# Shaping a minibinder for a Bacillaceae sensor histidine kinase

The target is a sensor histidine kinase from Bacillaceae.

Target sequence: MTQNVADPVVQGMLQGKINQGNELAIDISIHPDSQLNHQYHGIKQEALITGLGNMLENAIESVKHNQEEEKQITIFFTDLGDDVVMEVDDSGPGITEEDATYIFEQGYSTKEKENGGTGLALSRHIVRQAGGEIMLEEGEMGGACFVMIIPKNGGNIDE

Starting binder sequence: MTLKEEVRKAIETGDKLPGISLFGDGNSEPRPVIRRNKATGKLETGVFAPVSPEAFAALSEEEQDKLLDRIVELVEEAEAQ

Modelled complex:
């Protein structure tokens, strides 16, 4: 569940998304090596909530019309190092090389998603204000894997 | 080809390099990060250095060279662990 999450705001958001997935017959699981041992505040917390929330919404949209055995999302996170790292891996169709160059532009839409690009653009902006980045990688399940990396200290423009 | 030349080429082409996260338009300083290796399932130290081909091309030659030197240093440090 969300046992290894010390930040109660992040924990509550994660639980809410897991419950949302269950209602859509989506298996949202947290990788067992995940841990978030610290609480975050200000722009760091805002970035974590907005970024993770948006990455999960995109993953849910990506798989919600799949066959039930293909409705899987795996979340991994760690704050063991100097950065908070969060990954959302889905079993959806993935993102083509062409779309990958544009998925973070404001106003972007995919053939499969009407408003997905708009949410990623805003999230990336907020994450960058915290000194971090959102990236796209190939997922383990053949879908997309969104990765957010945020430094625990420094790096934001309002600091 | 040297590691520095490999990194430059990867940035310019948008290609991936093992253990190095180069994608993104961010201007974050290169740094080590703990990532999960998807092939092995193990946590390991990787290098986070997000820079797009466009962002890299916009840097001066001196800035490009400093960035590449820093990334190479981090990769070598991570491999020594």
């Amino acid at each position: 569940m969300t046992q290894n999450v010390a930040d109660p705001v992040v924990q509550g958001m994660l639980q809410g998304k897991i419950n949302q997935g269950n209602e859509l017959a989506i298996d949202i699981s947290i990788h067992p090596d995940s841990q978030l041992n610290h609480q975050y505040h200000g722009i760091k917390q805002e970035a974590l909530i907005t970024g993770l929330g948006n990455m999960l919404e995109n993953a849910i949209e990506s798989v919600k019309h799949n066959q039930e055995e293909e409705k899987q999302i795996t979340i991994f996170f760690t704050d063991l190092g100097d950065d908070v790292v969060m990954e959302v891996d889905d079993s959806g169709p993935g993102i083509t090389e062409e779309d990958a160059t544009y998925i973070f532009e404001q106003g972007y839409s995919t053939k499969e998603k009407e408003n997905g690009g708009t949410g990623l653009a805003l999230s990336r902006h907020i994450v960058r204000q915290a000194g971090g980045e959102i990236m796209l990688e190939e997922g383990e399940m053949g879908g997309a894997c969104f990765v957010m990396i945020i430094p625990k200290n420094g790096g934001n423009i309002d600091e | 080809m040297t590691l520095k030349e490999e990194v430059r080429k990867a940035i310019e082409t948008g290609d991936k390099l093992p253990g190095i996260s180069l994608f993104g338009d961010g201007n974050s300083e290169p740094r080590p990060v703990i990532r999960r290796n998807k092939a092995t399932g193990k946590l390991e130290t990787g290098v986070f250095a997000p820079v797009s081909p466009e962002a890299f091309a916009a840097l001066s030659e001196e800035e490009q060279d400093k960035l590449l030197d820093r990334i190479v240093e981090l990769v070598e440090e991570a491999e020594a662990q």

Every structure and outcome here is a computed prediction, and none comes from measurement.

## The binder's strands and nearby loops

What does K16E do in a binder loop?

Prediction: The mutant ranks about level with the starting design, which remains the baseline, the best design so far. Lys16 only grazes the target's Glu137 and Glu138, whereas Glu16 rests against Glu137 and hydrogen-bonds to the Glu138 backbone. Binder Lys38 also gains a bond to that backbone but loses its salt bridge to target Glu87.

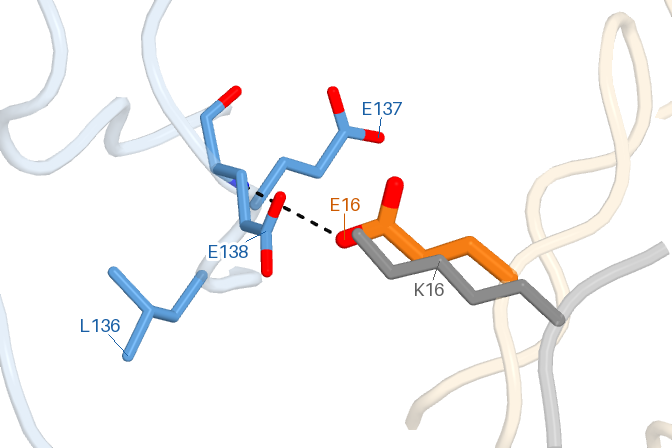
K16E beside target Glu137 and Glu138, with the old side chain gray, the new one orange and target residues blue. Dashes in these pictures mark polar contacts in a single prediction; the text counts only contacts that most of the models share.

How do the strand replacements R35H, R36L and L43F fare together?

Prediction: They are expected to reduce affinity. His35 gives up the arginine's salt bridges to target Glu87 and Glu137, and Leu36 keeps contact with target His31 and Phe76 but cannot pair with Glu140. Phe43 spreads beyond target Phe76 to Asp33, Thr78 and Leu80. The lost charge pairing may outweigh this added packing.

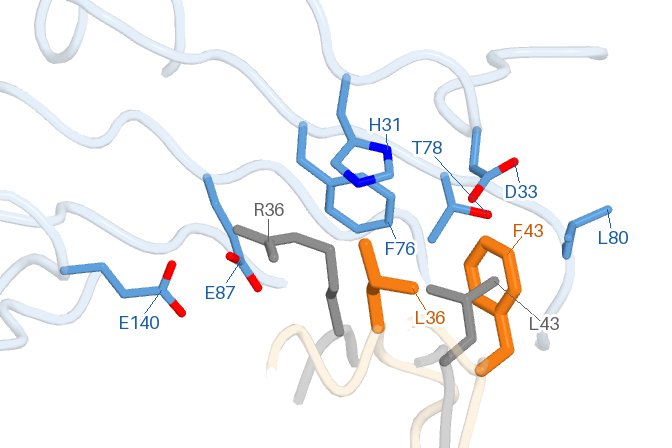
R36L and L43F near target His31, Phe76 and Glu140.

What about combining F23G, L43I and F48Y?

Prediction: This mutant ranks higher and becomes the baseline. Loop position 23 skims target Met135 with or without its ring. Ile43 adds target Asp33 to its Phe76 contact, while Tyr48 stays against target Met135 and Ile149 but leaves Glu133. Elsewhere, binder Ile34 reaches target Thr78, and binder Arg36 gains a backbone hydrogen bond to target Glu87. No single replacement can be credited.

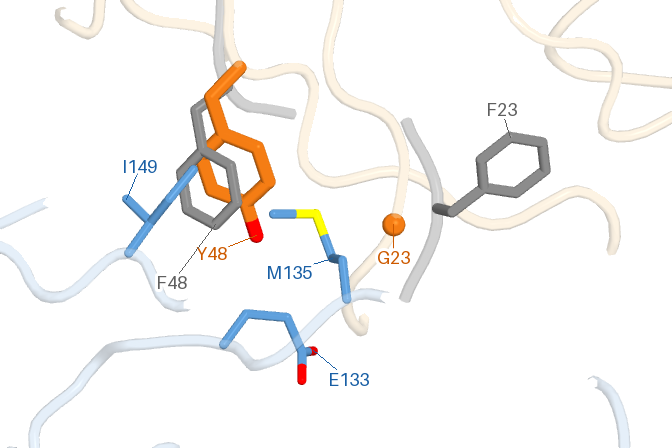
F48Y and F23G near target Glu133, Met135 and Ile149.

Does L22M, in the first strand, make a difference?

Prediction: By the model, the mutant is more likely to bind, and Met22 is carried forward. Both leucine and the more flexible methionine merely brush target Met135, so the contacts do not explain the gain.

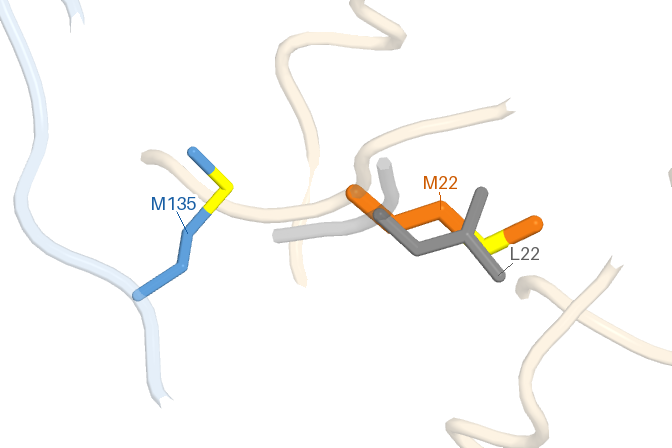
L22M beside target Met135.

## Along the target's acidic side chains

What follows from K16D, R31H and I34A?

Prediction: The mutant ranks far lower. Asp16 meets target Glu137 and the Glu138 backbone, much as glutamate does. On the second strand, His31 offers target Asp83 a hydrogen bond in place of a salt bridge, and the small Ala34 loses isoleucine's packing against target Thr78, Leu80 and Gly81. Either loss could contribute.

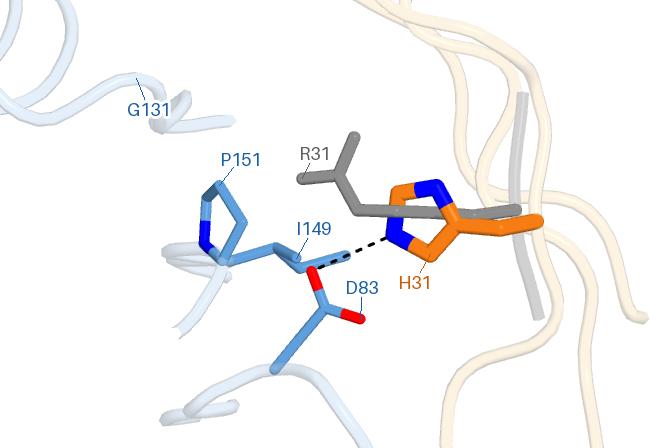
R31H near target Asp83 and Pro151.

How does K16E behave on the present baseline?

Prediction: Here it is expected to enhance affinity, and it is kept. Glu16 again lies against target Glu137 and bonds to the Glu138 backbone, despite sitting near their negative charges. This time binder Arg36 gains salt bridges to target Glu87 and Asp89, and binder Arg35 settles against Glu87. The benefit may therefore be indirect and depend on the surrounding sequence.

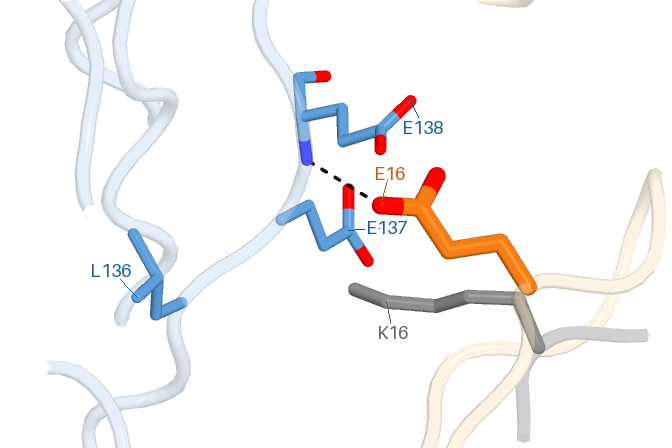
K16E alongside target Leu136, Glu137 and Glu138.

Where do R8K, E16N and R35K leave the design?

Prediction: The result is inferior by the score. Helix position 8 makes no lasting target contact either way, and Asn16 keeps the loop's packing and hydrogen bond. Lys35 preserves the salt bridges to target Glu87 and Glu137 but loses arginine's packing against Glu87 and Val147, while binder Arg36 loses its bonds to Glu87. Arginine's broad, flat tip may matter alongside its charge, though this mutant does not isolate it.

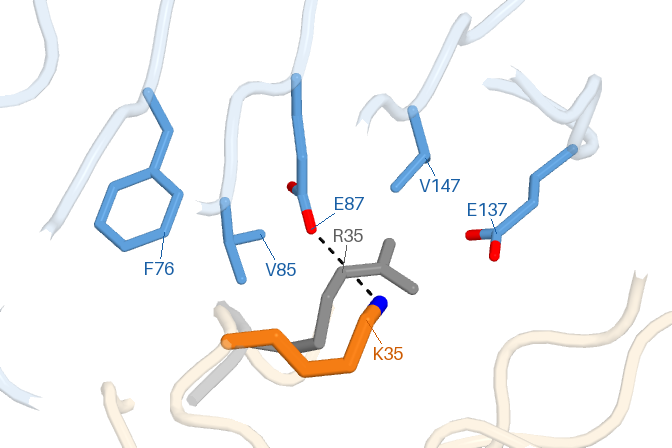
R35K among target Glu87, Glu137 and Val147.

## The loops and the third strand

What happens when a loop's glycines give way to G23F, G24R and G26I?

Prediction: Binding is much less likely, by the model. Phe23 packs against target Met135 and Ile149, but Arg24 and Ile26 find no stable partner, and binder Arg31 and Ile34 lose some packing. Glycine allows backbone shapes that other residues resist, so the replacements may strain the loop.

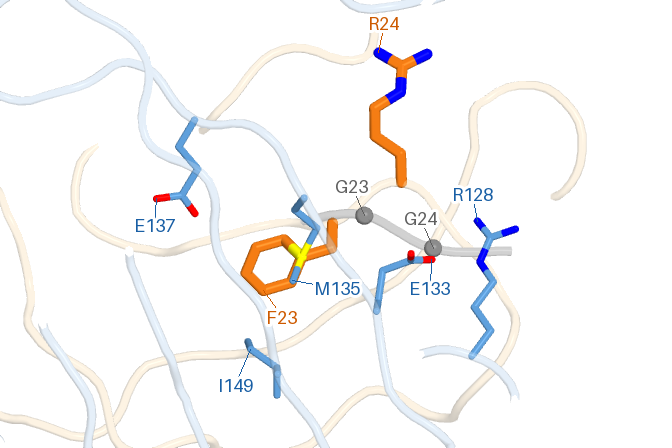
G23F and G24R near target Arg128, Glu133 and Met135.

What is the effect of K38L, in the loop after the second strand?

Prediction: It is expected to reduce affinity. Leu38 touches target Glu140 and Cys145, but cannot reproduce lysine's salt bridge to Glu137 or its hydrogen bond to the Glu138 backbone. Binder Arg36 also loses its bridge to Glu140. This acidic patch seems poorly suited to a nonpolar side chain.

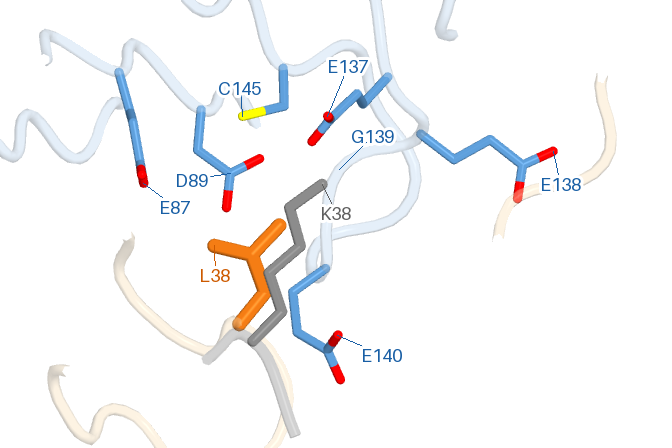
K38L beside target Glu137, Glu140 and Cys145.

Does shortening a third-strand side chain with I43V matter?

Prediction: The ranking hardly moves, and the baseline keeps Ile43. Valine retains the contacts with target Asp33 and Phe76, so the smaller branched residue appears sufficient, even though binder Arg36 loses its bridges to target Glu87 and Asp89.

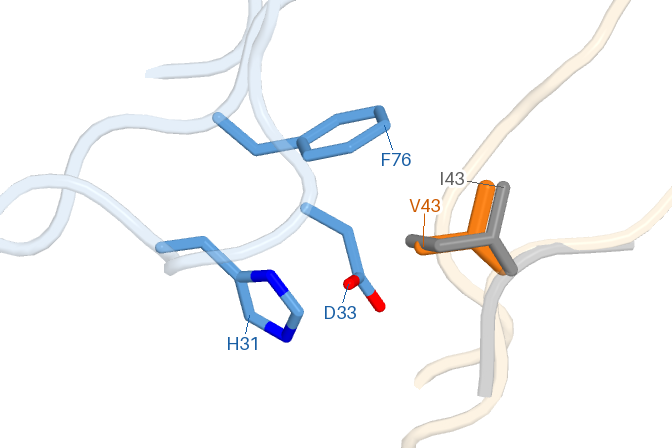
I43V next to target Asp33 and Phe76.

How does the combination of R31Q, K38R and Y48F compare?

Prediction: It is far inferior by the score. Arg38 keeps the bridge to target Glu137 and adds one to Glu87, and Phe48 still covers target Met135 and Ile149. Neutral Gln31, however, loses hold of target Asp83, making it the likeliest cause among these replacements.

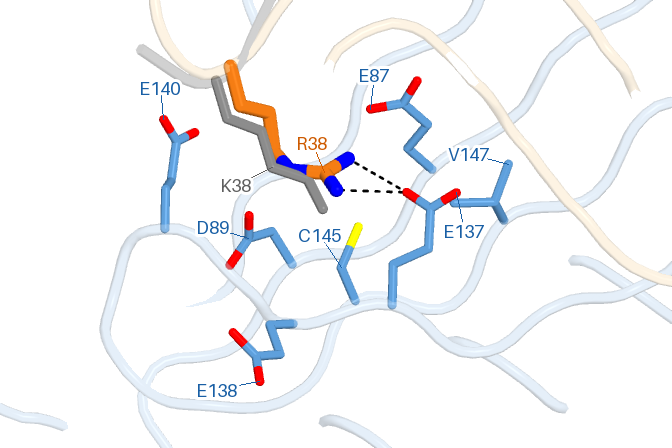
K38R among target Glu87, Glu137, Glu140 and Cys145.

What if E16Q removes the charge at loop position 16?

Prediction: Affinity is expected to stay about the same, and Glu16 remains. Gln16 packs against target Glu137 and Glu138 and keeps the hydrogen bond to the latter's backbone, while binder Lys38 loses its own. Relieving the like-charge crowding brings no net gain, but the negative charge appears dispensable.

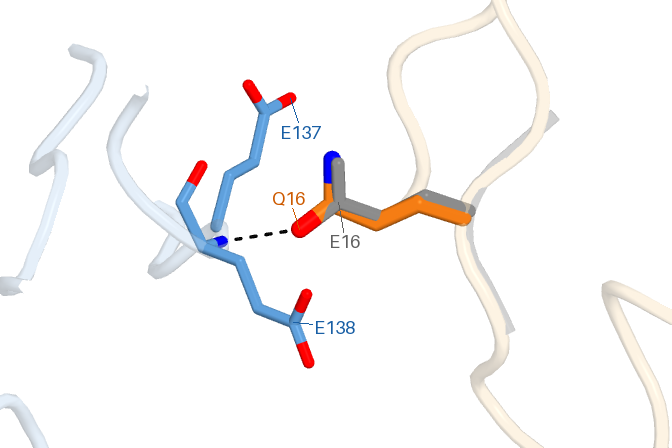
E16Q beside target Glu137 and Glu138.

## The strands facing the target's sheet

What does S21M bring to the first strand?

Prediction: The mutant ranks alongside the baseline and is not adopted. Ser21 makes only glancing contacts, whereas Met21 lies across target Val85, Met135, Val147 and Ile149. Binder Val33, Ile34 and Arg35 each lose some packing, which may offset the new hydrophobic contact.

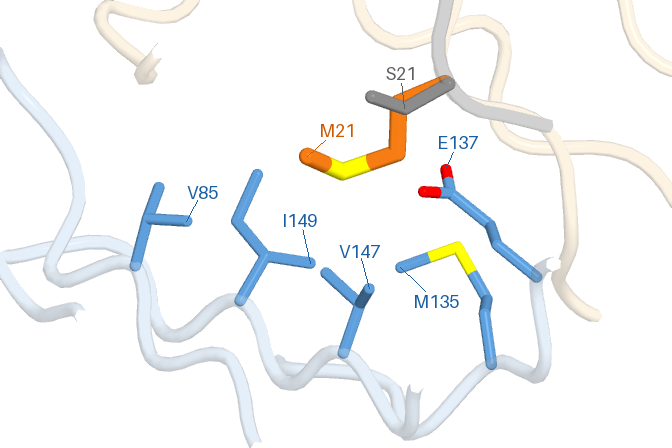
S21M near target Val85, Met135, Val147 and Ile149.

How does R31L, on the second strand, fare alone?

Prediction: It is expected to reduce affinity sharply. Arg31 both packs against target Asp83 and forms a salt bridge with it, while the shorter, uncharged leucine scarcely reaches it. With no other replacement involved, this points to that pairing as an anchor.

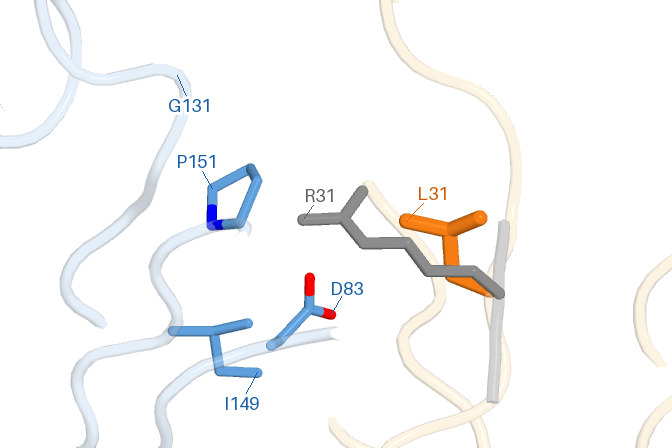
R31L near target Asp83, Ile149 and Pro151.

Does removing a hydroxyl with S21A change anything?

Prediction: By the model, binding is about as likely as before, so Ser21 stays. Ala21 rests on target Met135, while binder Arg35 loses packing against target Glu87 and Val147. The serine hydroxyl seems to contribute little.

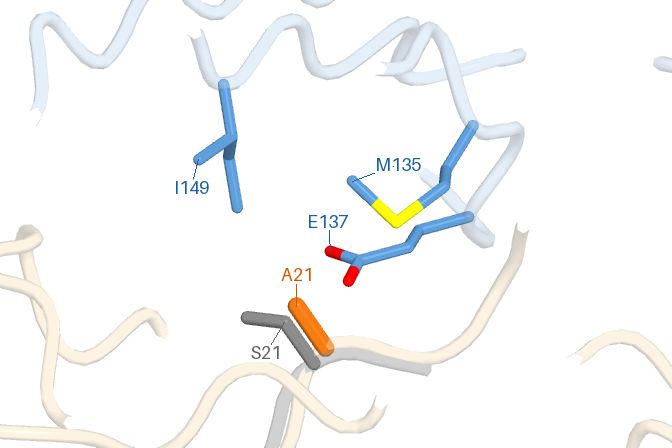
S21A beside target Met135, Glu137 and Ile149.

What about an aromatic ring on the second strand, through R31F?

Prediction: This mutant ranks far below the baseline. Phe31 packs against target Asp83 and Ile149 but forms no salt bridge, and binder Arg36 loses its bridge to target Asp89. Packing apparently cannot substitute for the charge pair at position 31.

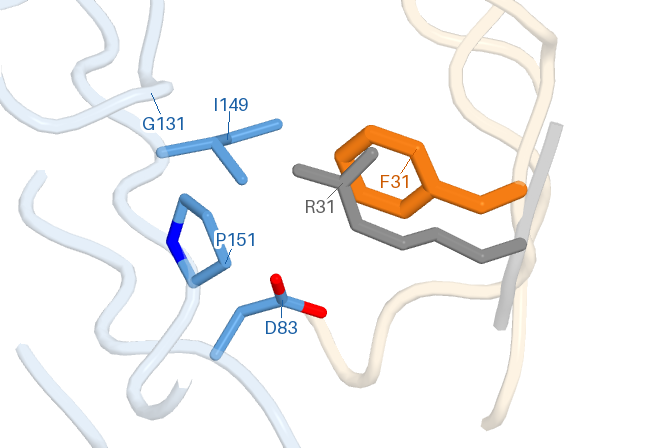
R31F beside target Asp83 and Ile149.

What happens when I43L restores the starting residue?

Prediction: The ranking is essentially unchanged, and Ile43 is retained. Leucine keeps target Phe76 and lets go of Asp33. That contact therefore looks optional, suggesting that L43I is not the main source of the earlier gain with F23G and F48Y.

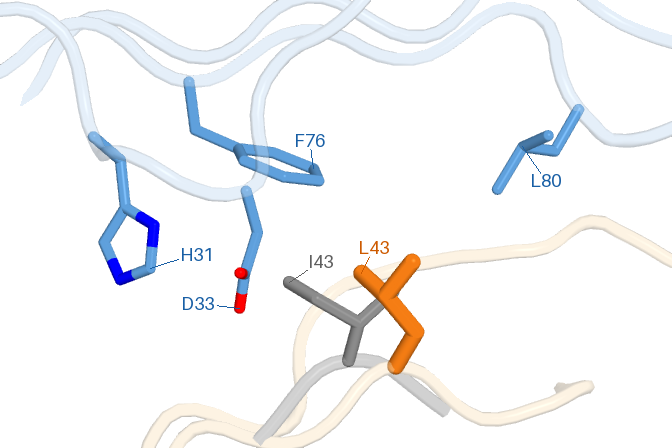
I43L near target Asp33 and Phe76.

How does the first strand respond to S21D?

Prediction: The mutant is far less likely to bind, by the model. Asp21 presses on target Met135 and Ile149, which serine only grazes, and sits close to the negative Glu137. Since serine, alanine and methionine are all tolerated, charge repulsion and the cost of partly burying a carboxylate are plausible causes.

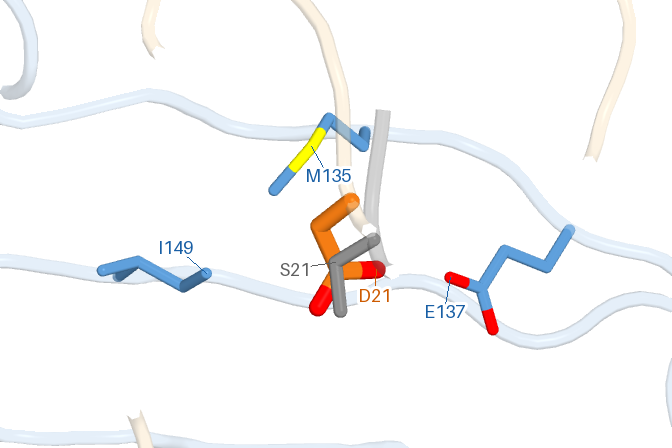
S21D among target Met135, Glu137 and Ile149.

## The whole interface

The best design overall carries K16E, L22M, F23G, L43I and F48Y. It ranks far higher than the start, and its interface is predicted with confidence.

Final binder sequence: MTLKEEVRKAIETGDELPGISMGGDGNSEPRPVIRRNKATGKIETGVYAPVSPEAFAALSEEEQDKLLDRIVELVEEAEAQ

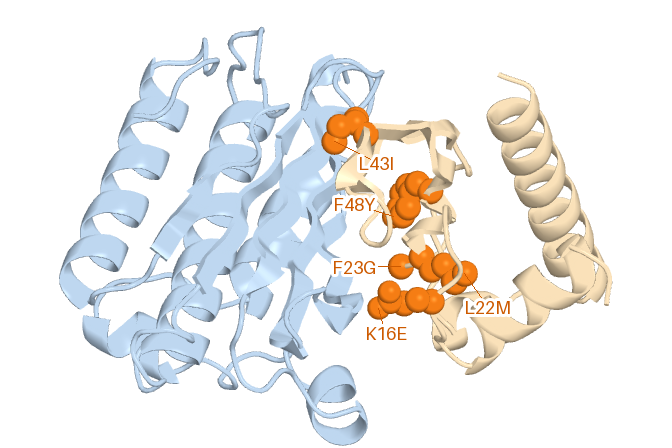
The final complex, with the target pale blue, the binder pale orange and side chains that differ from the start as orange spheres.

The predictions favor a binder that meets this target's acidic residues with long, positive side chains. The clearest case is binder Arg31 opposite target Asp83. Binder Lys38 pairs with target Glu137, while binder Arg35 and Arg36 between them engage target Glu87, Asp89, Glu137 and Glu140, though these arginines are tested only in combined mutants.

Nonpolar packing completes the modelled interface: binder Val33 and Ile34 against target Ile149 and Leu80 respectively, an aliphatic residue at 43 against target Phe76, and an aromatic ring at 48 over target Met135. The predictions also favor a binder with Met22, a glycine-rich loop after it, and glutamate or glutamine at 16 to reach the target's Glu138 backbone.

They argue against removing the positive charge at binder position 31 or 38, filling the glycine loop with bulky residues, or placing aspartate at 21. Extra packing alone does not reliably enhance predicted affinity.